Side-chain substitutions in a nanobody against the exodeoxyribonuclease 7 small subunit

The surface covered by this nanobody was a mostly helical face of the exodeoxyribonuclease 7 small subunit from Thermodesulfobacteriota. Acidic, basic and amide side chains lay there among a few nonpolar ones. All structures and binding effects described here were predicted by computation, and none was measured in a laboratory.

The target sequence was: MAKSISFEEALNNLEDCVQRLEQDNLPIDEAFQLYEAGIKNAQRCQKSLQNIETKVERLSRTSDGKLKTSELDLIN

The starting nanobody sequence was: QLQLVESGGGLVQAGGSMRLSCAASGTISHLYVGWHRQAPGKQRELVAKIFIEAPYYDDSVKGRFTISRDNTKNTVYLQMNSLKVEDTAVYYCAAWNYPNPDLVYWGQGTQVTVSS

Modelled complex:
């Protein structure tokens, strides 16, 4: 079941999958399952980066129009 | 010190279903977690394990058993369907680091008895 997780969590999952896949004595059916888990977590990372890119585009458009100093202070 | 506590075992008729749960006292999200079983007079054998989202099953249970985990509850499940008398055993939850398998945490076990 696919589940929304943070970018950092998905990246850690991907790294764990890759590390295990690089080690010896991994049966082929287990390797296939790990490969699929790795792909799922790589896709989660990609989606998270795309969401960040969209947010950066919104901030850039807001900055082109107006950027309120008081709202930035509240965000900090 | 990670502690594991199994629950859900008991008596069931052949062909029936049962769900085992394993509650961990801490985070298990980056560990191998799994279920082993030991029938009387036999060696403890791996039944199923899961690492991240990658499950693995012994051939004797493939298609009948499903392992899953809920990392927010630090809990591992084993759904056992189409149970056979041969599945009768004490079932143990386990968690371990790879590649250092000599650091294995074990539960105390839960009895599963399948009657014909």
């Amino acid at each position: 079941m696919a589940k929304s997780i943070s970018f950092e969590e998905a990246l850690n999952n991907l790294e764990d999958c890759v590390q295990r896949l690089e080690q010896d004595n991994l049966p082929i059916d287990e390797a296939f399952q790990l490969y699929e888990a790795g792909i799922k977590n790589a896709q989660r990372c990609q989606k998270s980066l795309q969401n960040i890119e969209t947010k950066v585009e919104r901030l850039s458009r807001t900055s082109d129009g107006k950027l309120k100093t008081s709202e930035l202070d509240l965000i900090n | 010190q990670l502690q594991l506590v199994e629950s859900g075992g008991g008596l069931v008729q052949a062909g029936g279903s049962m769900r085992l749960s394993c509650a961990a006292s801490g985070t298990i999200s980056h560990l191998y977690v799994g279920w082993h079983r030991q029938a009387p007079g036999k060696q403890r054998e791996l039944v199923a394990k899961i690492f991240i989202e990658a499950p693995y099953y012994d051939d004797s249970v493939k298609g009948r058993f499903t392992i899953s985990r809920d990392n927010t509850k630090n809990t591992v499940y084993l759904q056992m369907n189409s149970l056979k008398v041969e599945d009768t055993a004490v079932y143990y939850c386990a968690a371990w680091n790879y590649p250092n398998p000599d650091l294995v945490y074990w539960g105390q076990g839960t009895q599963v008895t399948v009657s014909s």

Residues were numbered sequentially along each chain, without an antibody numbering scheme. Each mutant was made from the best design so far, the incumbent, and compared with it. The first incumbent was the starting nanobody, which could not be placed on the target with confidence.

Y32R, in the binder's CDR1, was predicted to reduce affinity. It exchanged an aromatic ring for a flexible, positively charged side chain. Neither version had a reliable pose, so no contact could explain the decline, and Tyr32 stayed.

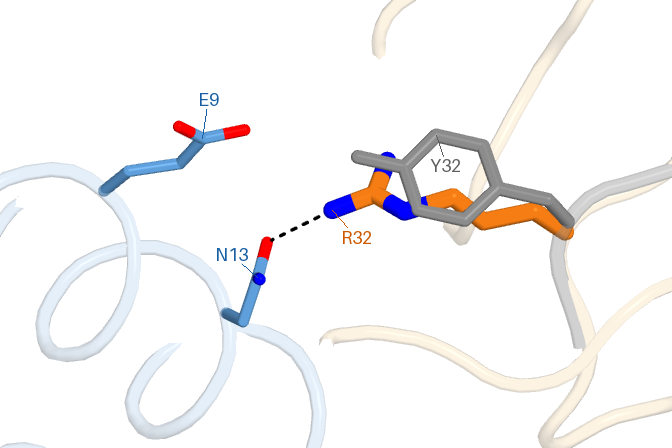
Y32R is shown with the old binder laid onto the new pose, the old side chain in gray, the new one in orange, and target Glu9 and Asn13 in blue. In every panel, a dashed line is a polar contact in that particular model; the discussion ignores those that don't recur across predictions.

For modelled binding, F51Y in CDR2 was detrimental. The substitution added only a hydroxyl to the ring, but the complex remained too uncertain to show what that group met. The starting design was kept.

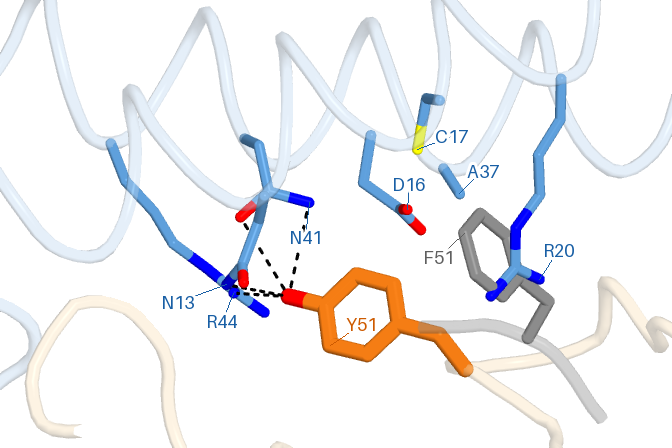
F51Y is shown with target Asn13, Asp16, Cys17, Arg20, Ala37, Asn41 and Arg44.

With H30Q+Y56R, predicted binding went down. A CDR1 histidine became a neutral amide, and a CDR2 tyrosine became a cation. There was no dependable pose before or after, and the effects of the two substitutions could not be separated.

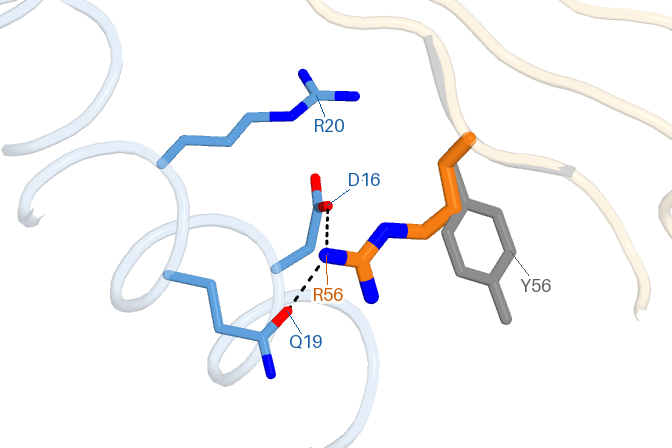
Y56R is shown near target Asp16, Gln19 and Arg20, with the old binder laid onto the new pose.

I52M lowered the computed affinity. Methionine kept this CDR2 position nonpolar while replacing a branched side chain with a longer, more flexible one. The binder's placement was still unresolved, leaving the cause unknown, and Ile52 was retained.

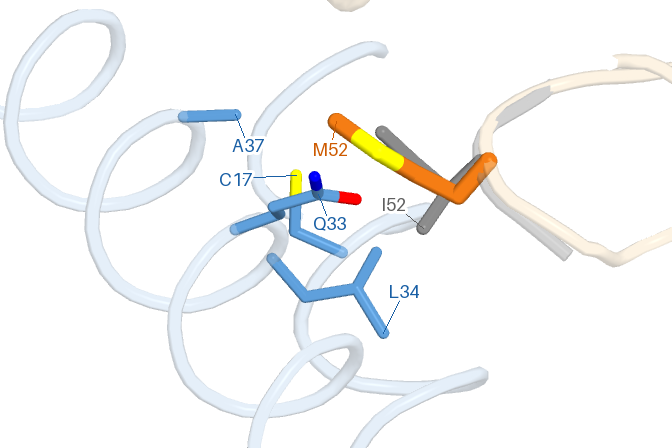
I52M is shown near target Cys17, Gln33, Leu34 and Ala37, with the old binder superimposed on the new pose.

The K49S+Y98W mutant was predicted to be an impaired binder. It removed a positive charge from CDR2 and enlarged an aromatic side chain in CDR3. Without trustworthy contacts, neither substitution could be singled out, and the starting design remained the incumbent.

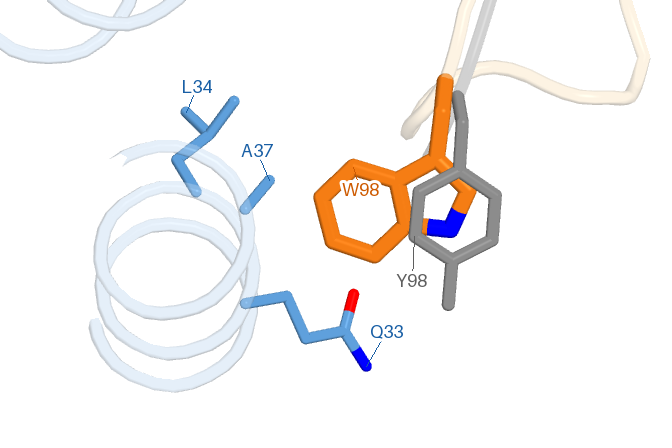
Y98W is shown near target Gln33, Leu34 and Ala37, with the old binder laid onto the new pose.

P99K, in CDR3, brought a large enhancement in predicted affinity. The previously unplaced binder now took a defined pose, in which its Lys99 hydrogen-bonded to target Gln19. Proline restricts the backbone and cannot donate a hydrogen bond, so the gain may have come from the new donor, from a loop freed to adopt another shape, or from both. This mutant became the incumbent.

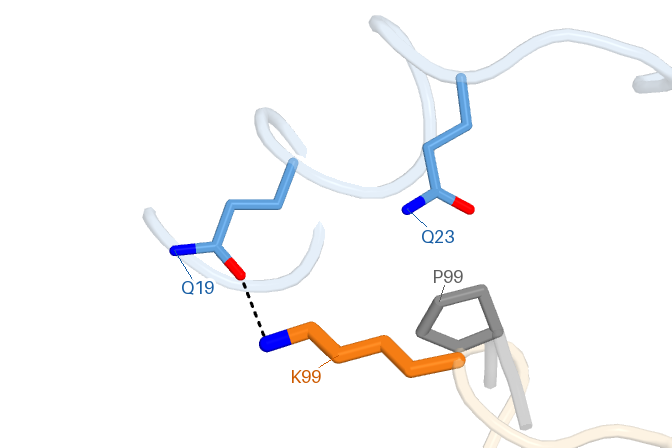
P99K is shown with target Gln19 and Gln23.

For computed binding, K99R was about neutral. Arginine made a hydrogen bond to target Gln19 just as lysine had, suggesting that either long, basic side chain could serve here. The incumbent kept Lys99.

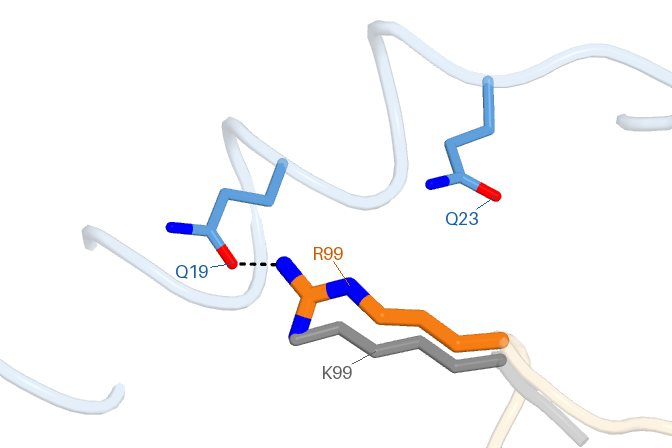
K99R is shown with target Gln19 and Gln23.

When H30R was made in CDR1, predicted binding went up. The binder's His30 had only grazed target Asp16, whereas Arg30 formed a salt bridge with it and packed against target Asn12. Arginine reaches farther than histidine and is reliably charged near neutral pH, which probably suited this acidic spot. Elsewhere, binder Tyr56 gained packing against target Pro27, and binder Lys62 gained a salt bridge to target Asp29. H30R was carried forward with P99K.

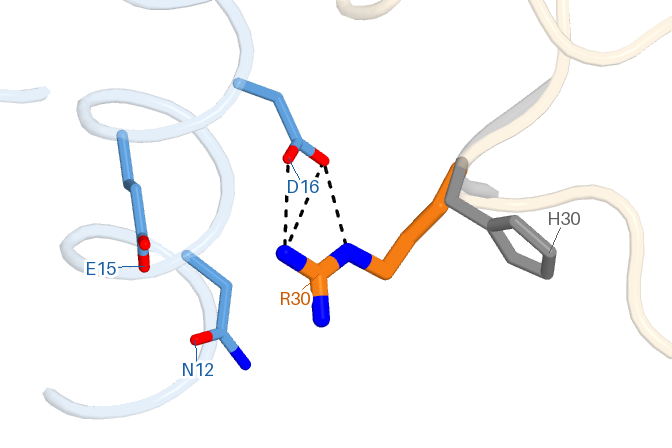
H30R is shown with target Asn12, Glu15 and Asp16.

Y56I left the modelled affinity essentially unchanged. The CDR2 tyrosine had rested against target Pro27, Asp29 and Glu30, and the smaller isoleucine kept the contacts with Asp29 and Glu30. The binder also lost its Lys62 salt bridge, along with the packing of its Pro55 against target Gln33 and its Tyr98 against target Gln19. Those contacts were apparently dispensable or compensated for. The incumbent kept Tyr56.

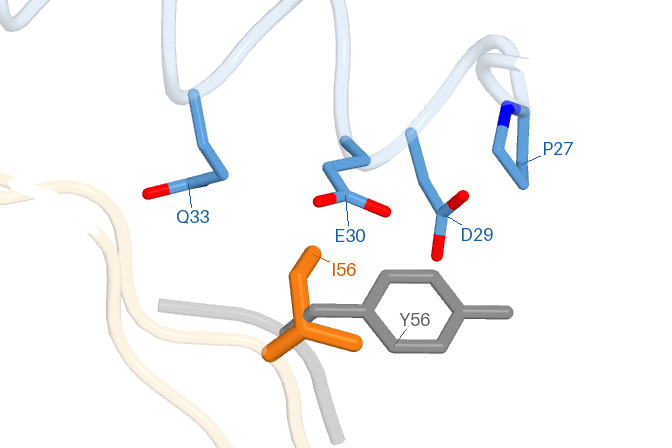
Y56I is shown with target Pro27, Asp29, Glu30 and Gln33.

Y32W+P55S was predicted to be a severely impaired binder. In the incumbent, Tyr32 had both packed against and hydrogen-bonded to target Arg20 and Glu30, while Pro55 in CDR2 had leaned on target Gln33. The mutant could no longer be placed reliably and was dropped. Tryptophan is bulkier than tyrosine and lacks its hydroxyl, and serine can loosen a loop that proline held, so either substitution could have been responsible.

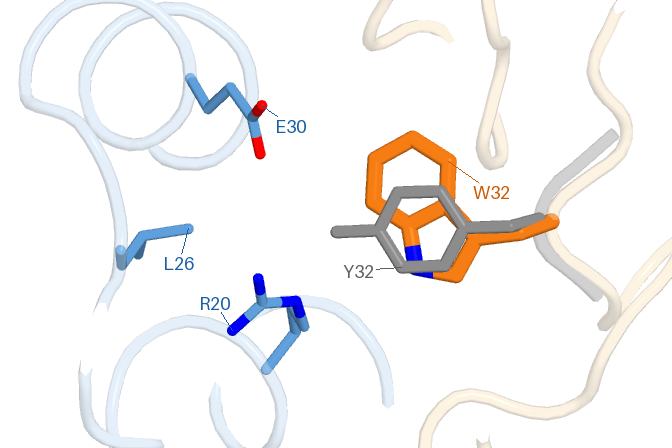
Y32W is shown with target Arg20, Leu26 and Glu30.

Y56K+K99T caused a large reduction in predicted affinity. Binder Tyr56 had lain against target Pro27, Asp29 and Glu30, while binder Lys99 only brushed target Gln19 in this incumbent. With both replaced, the pose became uncertain, even though a lysine near acidic residues might have looked attractive. The short, branched threonine may have disturbed CDR3, but neither substitution was tested alone, and neither was kept.

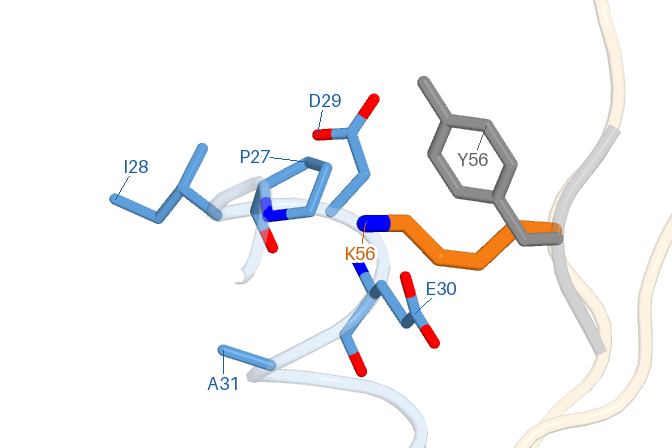
Y56K is shown near target Pro27, Ile28, Asp29, Glu30 and Ala31, with the mutant laid onto the earlier design's pose.

For modelled binding, Y32K was strongly detrimental. It removed the binder ring and hydroxyl that had engaged target Arg20 and Glu30, and no credible pose remained. Lysine could in principle pair with the glutamate, but it offers no flat packing surface and would bring positive charge near the arginine. Together with Y32R, this suggested that tyrosine suited the position better than a cation did. Tyr32 stayed.

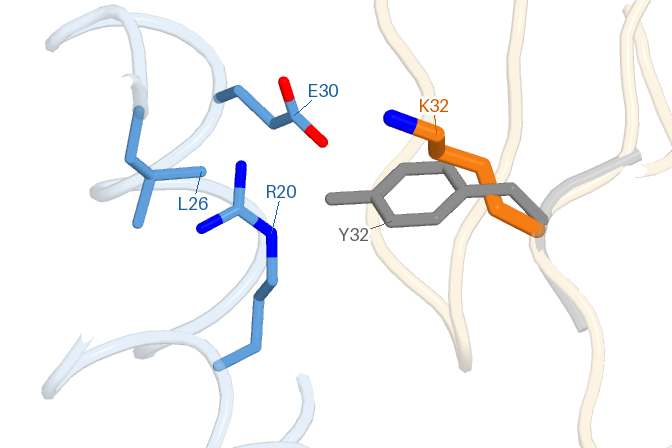
Y32K is shown near target Arg20, Leu26 and Glu30, with the mutant laid onto the earlier design's pose.

With F51Y+Y56I, predicted binding rose. Binder Phe51 had packed against target Asp16, Arg20 and Leu34, and Tyr51 retained Arg20 and Leu34. Ile56 again lay against target Asp29 and Glu30 and gave up Pro27. In CDR1, Arg30 gained hydrogen bonds to target Asn13 and the backbone of target Asn12. Meanwhile, the binder lost its Pro55 packing on target Gln33, its Lys62 salt bridge to target Asp29 and its Tyr98 hydrogen bond to target Gln19.

Because Y56I alone had been neutral in the same incumbent, the comparison pointed to F51Y, at least in the company of Ile56. Yet F51Y had been unfavorable in the starting design, so its value evidently depended on the surrounding sequence. One possible explanation was a small shift of the binder that seated Arg30 better. The double mutant became the incumbent.

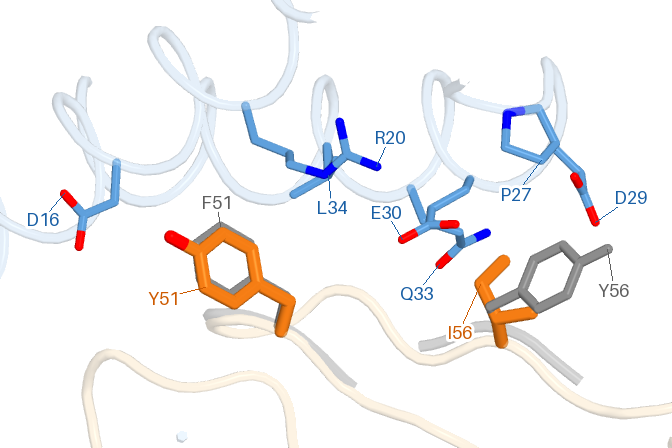
F51Y+Y56I is shown with target Asp16, Arg20, Pro27, Asp29, Glu30, Gln33 and Leu34.

Y51L sharply lowered the computed affinity. The binder's tyrosine had lain against target Arg20 and Leu34, and with leucine in its place the complex lost its defined arrangement. Nonpolar character alone seemed insufficient, perhaps because a flat ring covers an arginine and a neighboring leucine better than a shorter, branched group can. Tyr51 was retained.

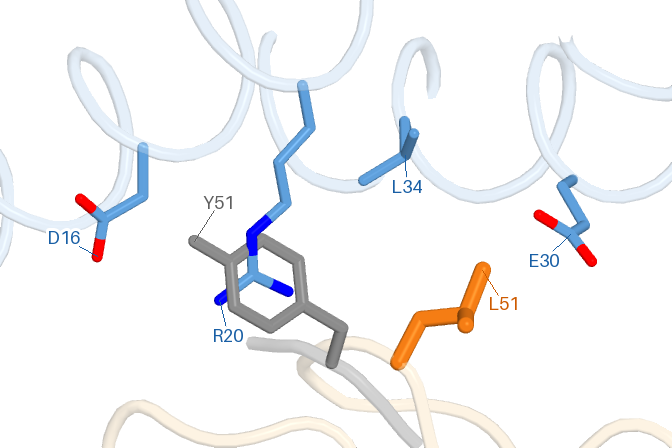
Y51L is shown with target Asp16, Arg20, Glu30 and Leu34.

The P55I mutant was predicted to be a roughly equivalent binder. Pro55 in CDR2 had made only marginal contact with target Gln33, whereas Ile55 formed a backbone hydrogen bond with it. However, binder Arg30 lost its hydrogen bonds to target Asn12 and Asn13. The gain and the loss may have cancelled, and the incumbent kept Pro55.

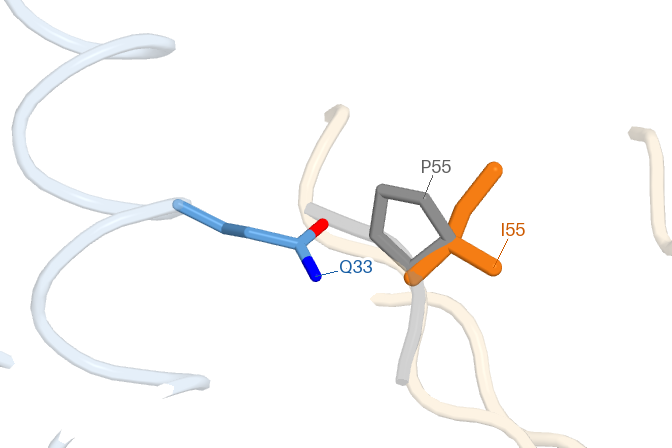
P55I is shown with target Gln33.

I52S was a strongly affinity-reducing substitution in the predictions. Binder Ile52 had nestled against target Asn13, Asp16 and Cys17, but the small, polar serine scarcely reached Asn13 and Cys17. Binder Arg30 and Tyr51 gained packing against target Asp16, while Arg30 lost its hydrogen bonds to target Asn12 and Asn13. The rearrangement apparently could not replace the missing nonpolar bulk, and the mutant was set aside.

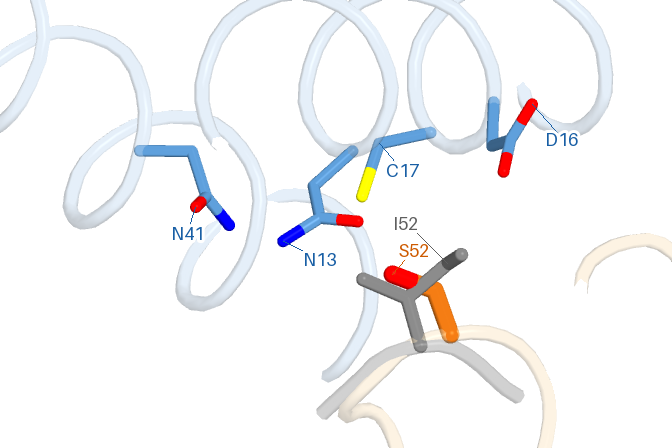
I52S is shown with target Asn13, Asp16, Cys17 and Asn41.

The best design overall was H30R+F51Y+Y56I+P99K. Its predicted binding was far better than that of the starting nanobody, and its interface was modelled with moderate confidence.

Its sequence was: QLQLVESGGGLVQAGGSMRLSCAASGTISRLYVGWHRQAPGKQRELVAKIYIEAPIYDDSVKGRFTISRDNTKNTVYLQMNSLKVEDTAVYYCAAWNYKNPDLVYWGQGTQVTVSS

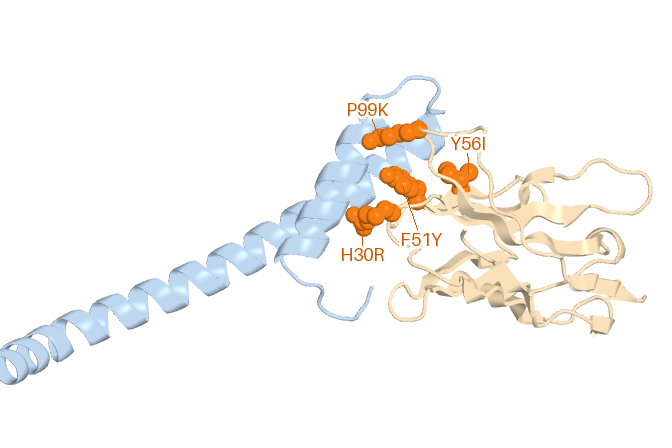
The whole final complex is shown with the target in pale blue, the binder in pale orange, and the side chains that differ from the start as orange spheres.

Against this target, the predictions favored aromatic side chains around target Arg20. Binder Tyr32 supplied packing and hydrogen bonds there and at target Glu30, while binder Tyr51 spanned Arg20 and target Leu34. They also favored arginine at binder position 30, facing target Asn12, Asn13 and Asp16, and the branched, nonpolar isoleucine at position 52, beside target Cys17. Position 99 did best with lysine or arginine, although its direct contact was not consistently maintained. Positions 55 and 56 were more tolerant, each accepting isoleucine.

Other binder residues completed the modelled interface without being tested individually. Lys49 paired with target Glu30, Glu53 engaged target Asn41 and Arg44, Ala54 sat against target Gln33 and Leu34, and Tyr98 lay against target Arg20 and Gln23.

In the binder, the predictions disfavored proline at 99, a cation at 32, leucine at 51, and serine or methionine at 52, with methionine tested only in the starting design. Added positive charge was favored only at particular positions, and the best-ranked designs kept their aromatic and nonpolar packing against the target's helices.